# Sequence variants of a minibinder against a YcaO domain-containing protein

The target was a YcaO domain-containing protein from Actinomycetes.

Target sequence: MATRKHRWPKTQDGIEDAALHILEWLAEQGVNATLRVDADRLAEDRPAWTFAASGGPLPHGIRADGATPDQCLSMALAELRTAGINVPY

Starting binder sequence: SSPRMLSDAIEQVKNGEISADEVRAALQRWLGLVRIGGLTPEPIRELGELLALVEKKFPELSEIISKILKTVEEVDPEAGKILADAFERYLQ

Structure prediction before any mutation:
């Protein structure tokens, strides 16, 4: 187990702000979405971050999992684009 | 939407309608979006010009601007090179 030595984590990479923006933008498109971390999977060192979306223009619910928030969100964007949601970028 | 939000914030900088803290928040959001989406900002040269304007008006933001330039180049080297070239051109 890695030794935990933290100051308060810095929000240097902007991932939190990007996540909130994507969730809000999806809601504006009529898509319900969540981003969560699963405590059991995290404790077991498994990909614990899960993005889920459904409704609106989505033909089916989608789910993406990742070991980090950015991996999870990257996979989520790919899934959304494959489903026909043209997320800006 | 990401380029438009950054452009809106930077336009407010041109008009004197936004603080350095508000610009920092917009830049932080844009940085995160670049990292997760494989961003290809359009129009990339205009973004370089606007980032140079922000650095001139708010020198305290130079570190996050440098991080954005580096991150765009890491995600999309061609777009990052164009962005960095535009940024340096307008800083001169």
């Amino acid at each position: 187990m890695a030794t935990r030595k933290h100051r308060w984590p810095k929000t240097q990479d902007g991932i939190e702000d990007a996540a909130l923006h994507i969730l809000e933008w999806l809601a504006e498109q009529g898509v319900n979405a969540t981003l969560r971390v699963d405590a059991d999977r995290l404790a077991e060192d498994r990909p614990a971050w899960t993005f889920a979306a459904s409704g609106g223009p989505l033909p089916h619910g989608i789910r993406a999992d990742g070991a980090t928030p950015d991996q999870c969100l990257s996979m989520a964007l790919a899934e959304l684009r494959t489903a026909g949601i043209n997320v800006p970028y | 939407s990401s380029p438009r939000m950054l452009s809106d914030a930077i336009e407010q900088v041109k008009n004197g309608e936004i603080s350095a803290d508000e610009v920092r928040a917009a830049l932080q959001r844009w940085l995160g979006l670049v990292r997760i989406g494989g961003l290809t900002p359009e129009p990339i040269r205009e973004l370089g010009e606007l980032l140079a304007l922000v650095e001139k008006k708010f020198p305290e933001l130079s570190e996050i601007i440098s991080k954005i330039l580096k991150t765009v180049e890491e995600v999309d080297p061609e777009a990052g090179k164009i962005l960095a070239d535009a940024f340096e051109r307008y800083l001169q």

Every structure and binding effect described here was predicted by computation, not measured.

## 1. Arg29 to Lys

Mutating Arg29 to Lys, in helix 2 of the binder, was predicted to impair binding. In the parent, the best design so far, the arginine lay against target Asp17 and His21. The mutant could not be placed reliably on the target despite keeping the charge, suggesting that arginine's reach or flat guanidinium group mattered.

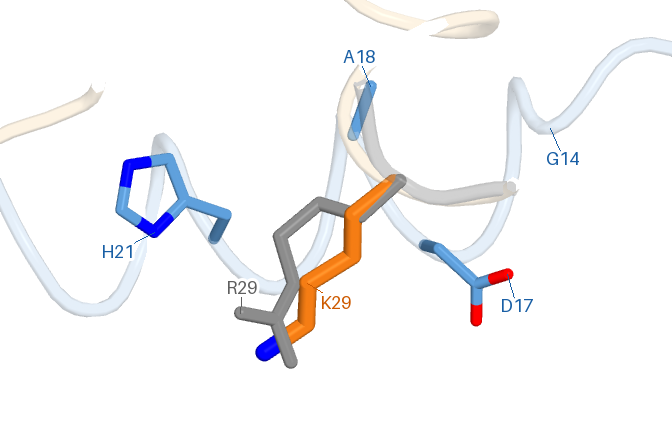
Arg29 to Lys on the parent's pose near target Asp17 and His21, with the old side chain gray, the new one orange and target residues blue. The close-ups each come from a single predicted structure, whose polar contacts are dashed; the text counts only contacts that most of the models share.

## 2. Met5 to Glu and Leu33 to Phe

This double mutant ranked lower than the parent. Met5, in a loop, had no steady target contact, whereas Leu33 in helix 2 nestled among target Ala18, His21, Ile22 and Tyr89. No dependable complex emerged. Phenylalanine may have been too bulky, though its effect was not isolated.

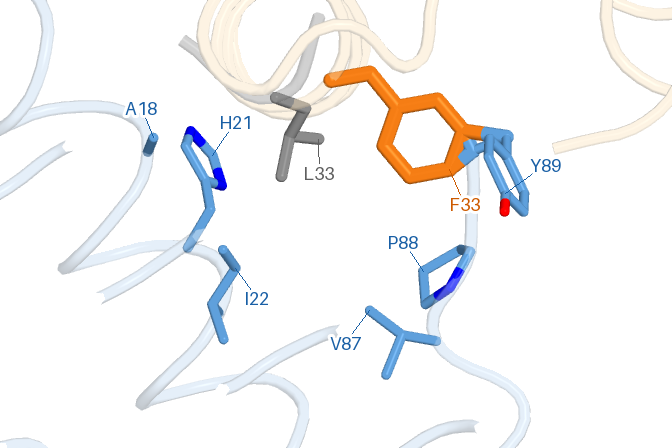
Leu33 to Phe among target Ala18, His21, Ile22 and Tyr89.

## 3. Gly32 to Asn and Leu33 to Tyr

Predicted affinity decreased with these adjacent helix 2 mutations. The parent's Gly32 formed a backbone-to-backbone hydrogen bond with target Asp13, but the mutant's placement was uncertain. Either a side chain at this close approach or a large polar ring in the leucine's site could have been responsible.

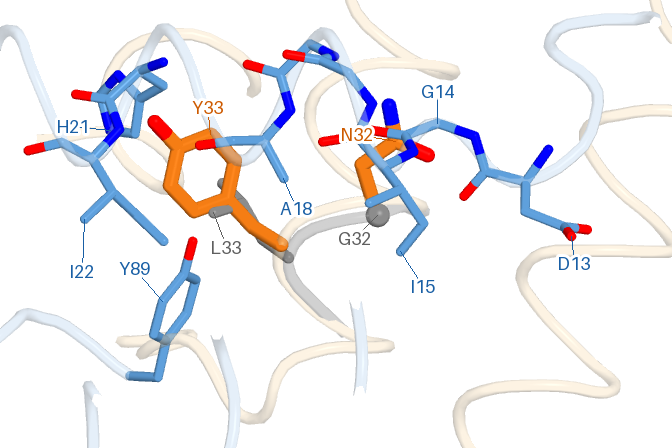
Gly32 to Asn and Leu33 to Tyr on the parent's pose, near target Asp13, Ala18, His21 and Tyr89.

## 4. Gln28 to Glu

Gln28 to Glu, also in helix 2, was predicted to be deleterious. The glutamine only grazed target Asp13, Gly14 and Asp17, and the mutant had no well-defined binding mode. The two aspartates plausibly repelled the added negative charge.

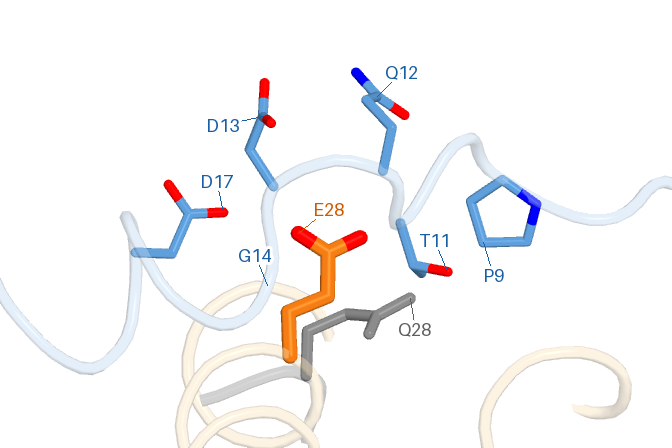
Gln28 to Glu beside target Asp13, Gly14 and Asp17.

## 5. Leu31 to Arg and Leu33 to Thr

With both helix 2 leucines replaced, the mutant was predicted to bind worse. Leu31 had rested against target Asp13, and the new contacts could not be assigned with confidence. Small, polar threonine may have underfilled the largely hydrophobic site of Leu33, although the arginine could also have contributed.

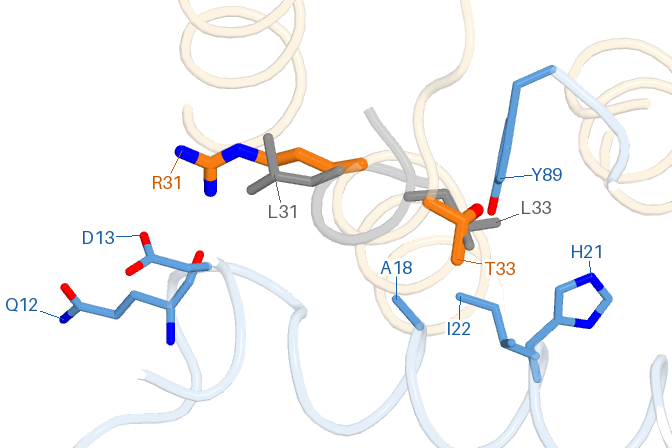
Leu31 to Arg and Leu33 to Thr on the parent's pose, near target Asp13, Ala18, Ile22 and Tyr89.

## 6. Gly32 to His

Gly32 to His ranked lower, leaving the starting design as the parent. The mutant gave no trustworthy arrangement on the target. Lacking a side chain, glycine probably let helix 2 approach the backbone of target Asp13 more closely than histidine could.

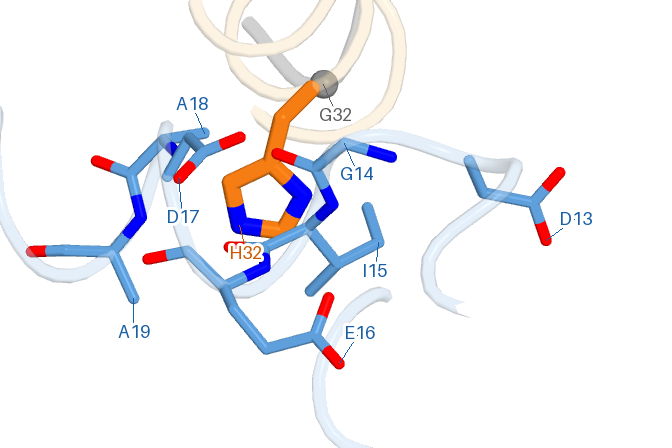
Gly32 to His on the parent's pose, near target Asp13, Gly14, Ile15 and Ala18.

## 7. Thr40 to Gln

Predicted affinity increased greatly with Thr40 to Gln, in the loop after helix 2, and this mutant became the parent. Threonine had scarcely reached target Tyr89. Glutamine packed against it, made a backbone hydrogen bond with it, and also hydrogen-bonded to the backbone of target Val87. The longer amide side chain apparently helped secure the target's C-terminal end.

Elsewhere, binder Trp30 met target Tyr89, binder Gln28 met target Asp17, and binder Arg4 formed a salt bridge with target Glu28. The salt bridge from binder Arg35 to target Asp70 was lost.

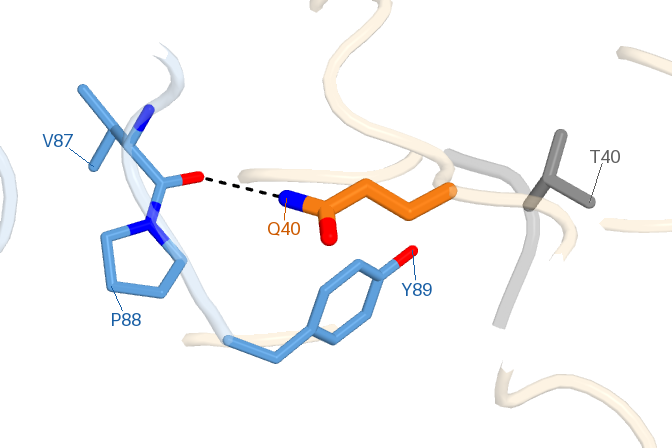
Thr40 to Gln beside target Val87, Pro88 and Tyr89.

## 8. Ala26 to Phe and Gln28 to Arg

Together, these helix 2 mutations were predicted to improve binding, and both were carried forward. Position 26 had no persistent target contact before or after. Arg28 kept the glutamine's packing against target Asp17, added a salt bridge to it and reached target Gly14. Charge complementarity would explain both this result and the poorer glutamate mutant, but a contribution from Phe26 could not be excluded.

Binder Leu33 and Val34 gained contacts with target Tyr89, while hydrogen bonds to target Arg81 and Val87 disappeared.

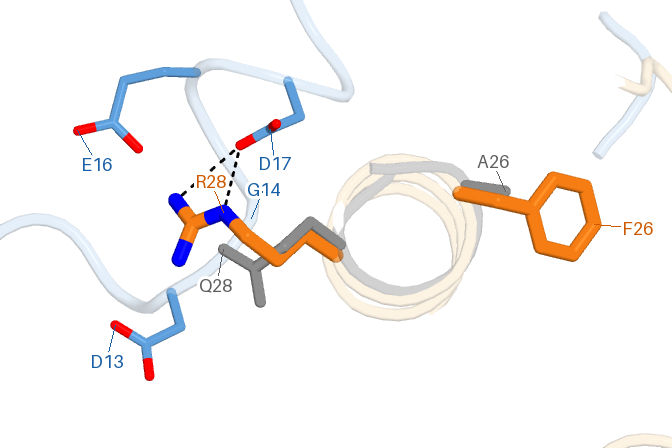
Ala26 to Phe and Gln28 to Arg, with target Asp13, Gly14, Glu16 and Asp17.

## 9. Val72 to Ala

Val72 to Ala, in helix 4, was predicted to be beneficial and was kept in the parent. Neither residue steadily touched the target. Binder Leu31, Leu39 and Gln40 gained packing against target Asp13, Tyr89 and Arg81, respectively, while binder Leu33 and Val34 lost some contacts. The smaller side chain may have let the helices settle differently, but the contacts gave no direct explanation.

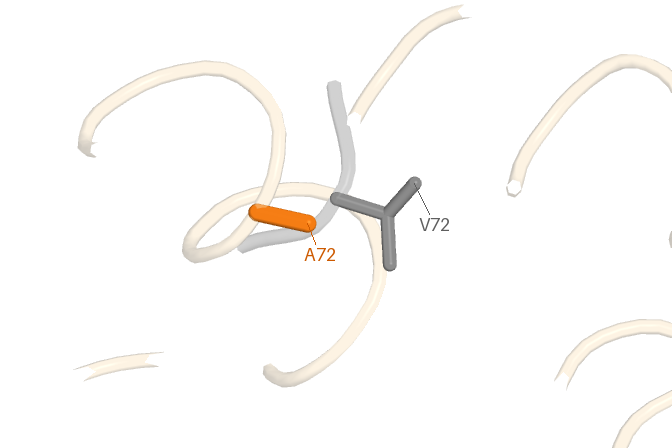
Val72 to Ala, with no target residue near enough to draw.

## 10. Ile36 to Val

The Ile36 to Val mutant was predicted to bind worse. From helix 2, isoleucine touched target Ile15, Asp70, Leu73 and Ser74. Valine kept the last two, including a backbone hydrogen bond to Ser74, but lost Ile15 and Asp70. One carbon smaller, it seemed unable to span the patch.

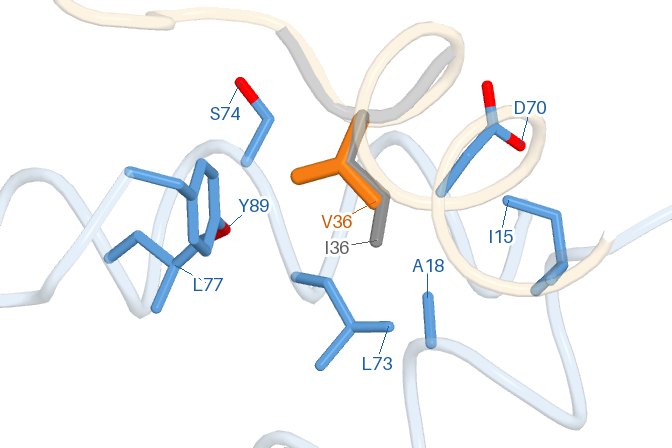
Ile36 to Val among target Ile15, Asp70, Leu73 and Ser74.

## 11. Pro3 to Leu

Pro3 to Leu, in the binder's N-terminal loop, ranked far lower. Neither side chain engaged the target steadily, and a new salt bridge between binder Arg28 and target Glu16 did not explain the decline. Proline's restricted backbone may have helped organize the loop.

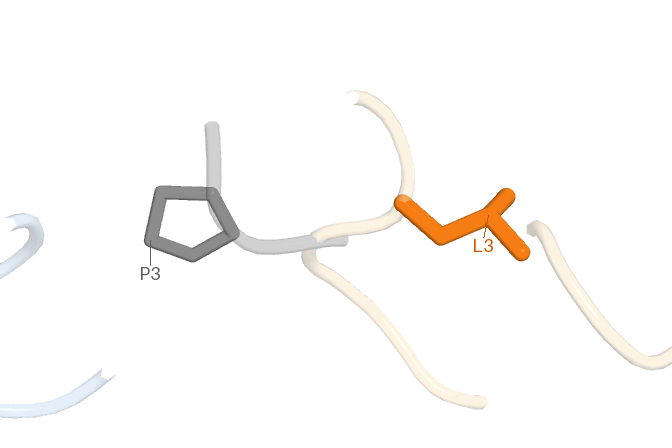
Pro3 to Leu, with the parent laid onto the mutant's pose and no target residue close enough to show.

## 12. Pro43 to Ile

In helix 3, Pro43 to Ile was predicted to impair binding. Both residues lay against target Tyr89. Binder Gln40 regained its hydrogen bond to target Val87 but lost its packing against target Arg81. This exchange hinted at a shift in the preceding loop, without clearly accounting for the result.

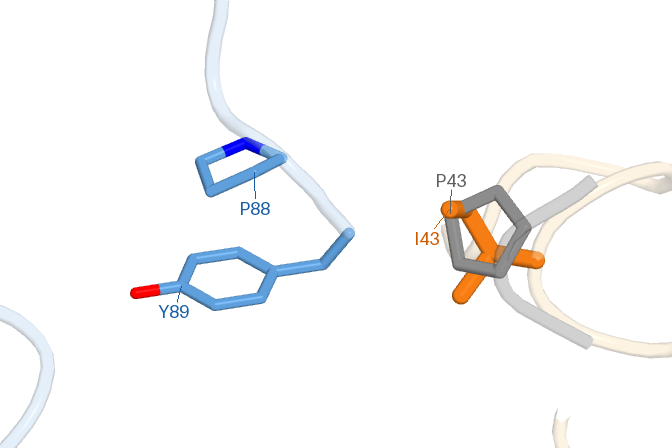
Pro43 to Ile beside target Pro88 and Tyr89.

## 13. Pro3 to Ser and Ile36 to Thr

Predicted affinity decreased sharply for this pair, and no reliable complex was obtained. Threonine put a shorter, polar side chain where isoleucine had covered target Ile15 and Leu73. Other single mutations at both binder positions had already ranked lower, so either change could have contributed.

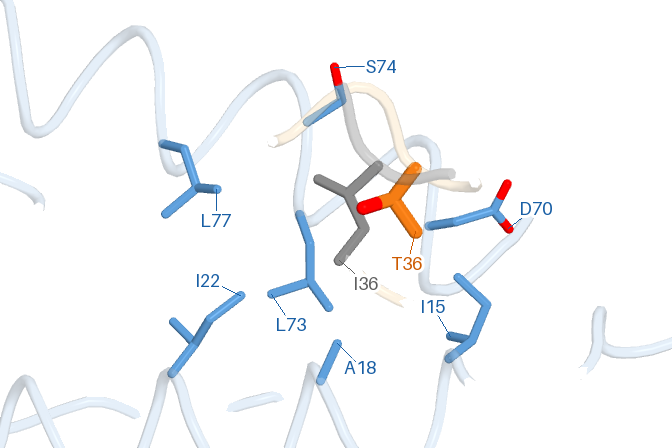
Ile36 to Thr on the parent's pose, near target Ile15, Asp70, Leu73 and Ser74.

## 14. Gly32 to Tyr

Gly32 to Tyr was predicted to be deleterious. In this parent, glycine only brushed the target. Tyrosine contacted target Gln12, Gly14, Ile15, Ala18 and Leu73 and hydrogen-bonded to Asp70. However, binder Leu31 lost target Asp13, and binder Arg35 lost both its hydrogen bond to that residue's backbone and its packing against target Ile15. The ring found room, but apparently at too great a cost to its neighbors.

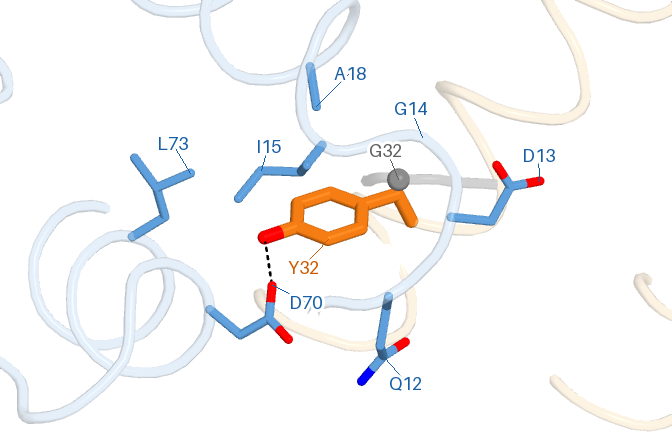
Gly32 to Tyr among target Gln12, Gly14, Ile15, Ala18, Asp70 and Leu73.

## 15. Arg29 to Tyr and Ile36 to Lys

This mutant was predicted to bind much worse, and its position on the target was unresolved. The parent's Arg29 had leaned on target His21. Losing that arginine, placing a charged lysine against target Ile15 and Leu73, or both could explain the drop.

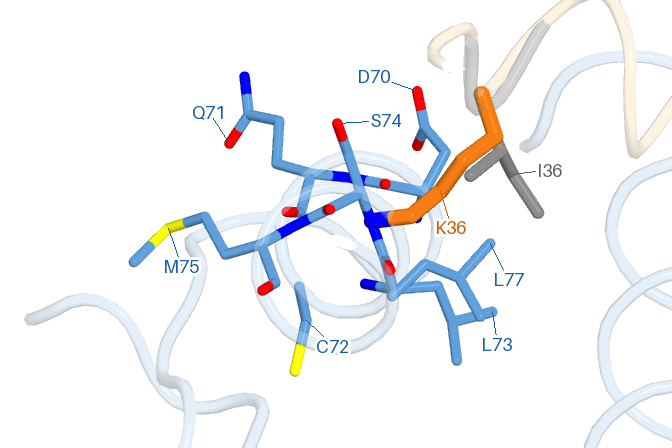
Ile36 to Lys on the parent's pose, near target Asp70, Leu73, Ser74 and Leu77.

## 16. Arg29 to Ala and Arg35 to Glu

The mutant lacking these two helix 2 arginines ranked far lower and yielded no convincing complex. Alanine removed most of the side chain that had met target His21. Arg35 had touched target Gln12 and Ile15 and hydrogen-bonded to the Asp13 backbone, so glutamate probably faced repulsion near that acidic loop. The two effects could not be separated.

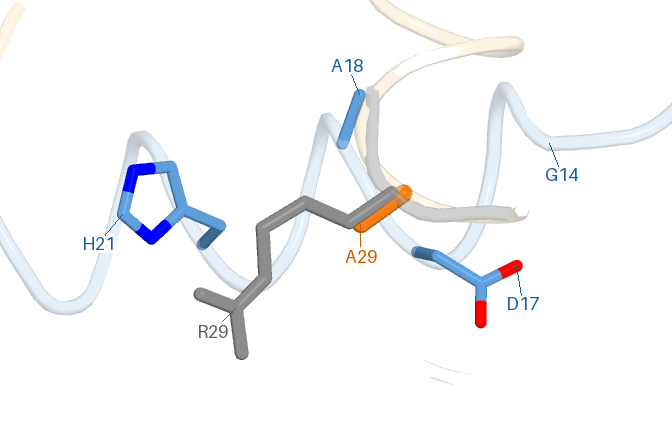
Arg29 to Ala on the parent's pose, near target Asp17 and His21.

## The final design

Mutant 9 was the best overall and ranked far higher than the starting design. It carried Ala26 to Phe, Gln28 to Arg, Thr40 to Gln and Val72 to Ala, and its interface was predicted with confidence.

Final binder sequence: SSPRMLSDAIEQVKNGEISADEVRAFLRRWLGLVRIGGLQPEPIRELGELLALVEKKFPELSEIISKILKTAEEVDPEAGKILADAFERYLQ

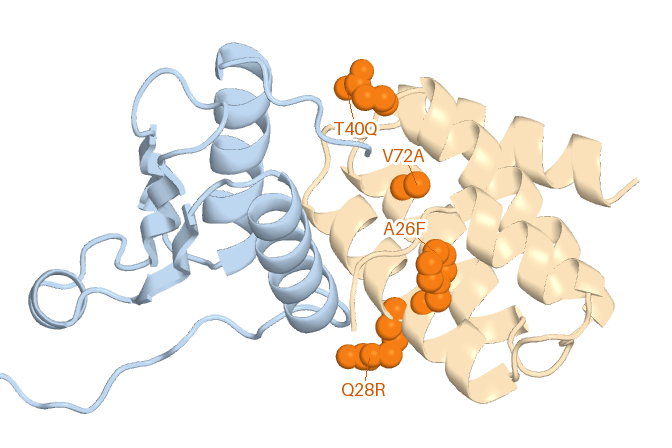
The final complex, with the target pale blue, the binder pale orange and side chains that differ from the start as orange spheres.

## What this target wants from a binder

The predictions favored an interface carried by binder helix 2 and the following loop. At its center were aliphatic side chains: Leu33 against target Ala18, Ile22 and Tyr89, and Ile36 against target Ile15 and Leu73. Basic residues bordered them, with Arg28 pairing with target Asp17, Arg29 resting on target His21, and Arg35 and helix 4's Lys67 engaging target Asp13.

Glutamine at binder position 40 gave the only large predicted gain, meeting target Arg81 and joining binder Trp30, Leu39 and Pro43 around target Tyr89. The predictions also favored keeping Gly32 and Pro43 and, away from the interface, Pro3 and Ala72.

They disfavored an acid at binder position 28, lysine at 29, bulky rings at 32 and a shorter side chain at 36. On evidence from double mutants alone, they also argued against aromatic or polar residues at 33, an acid at 35, and polar or charged residues at 36.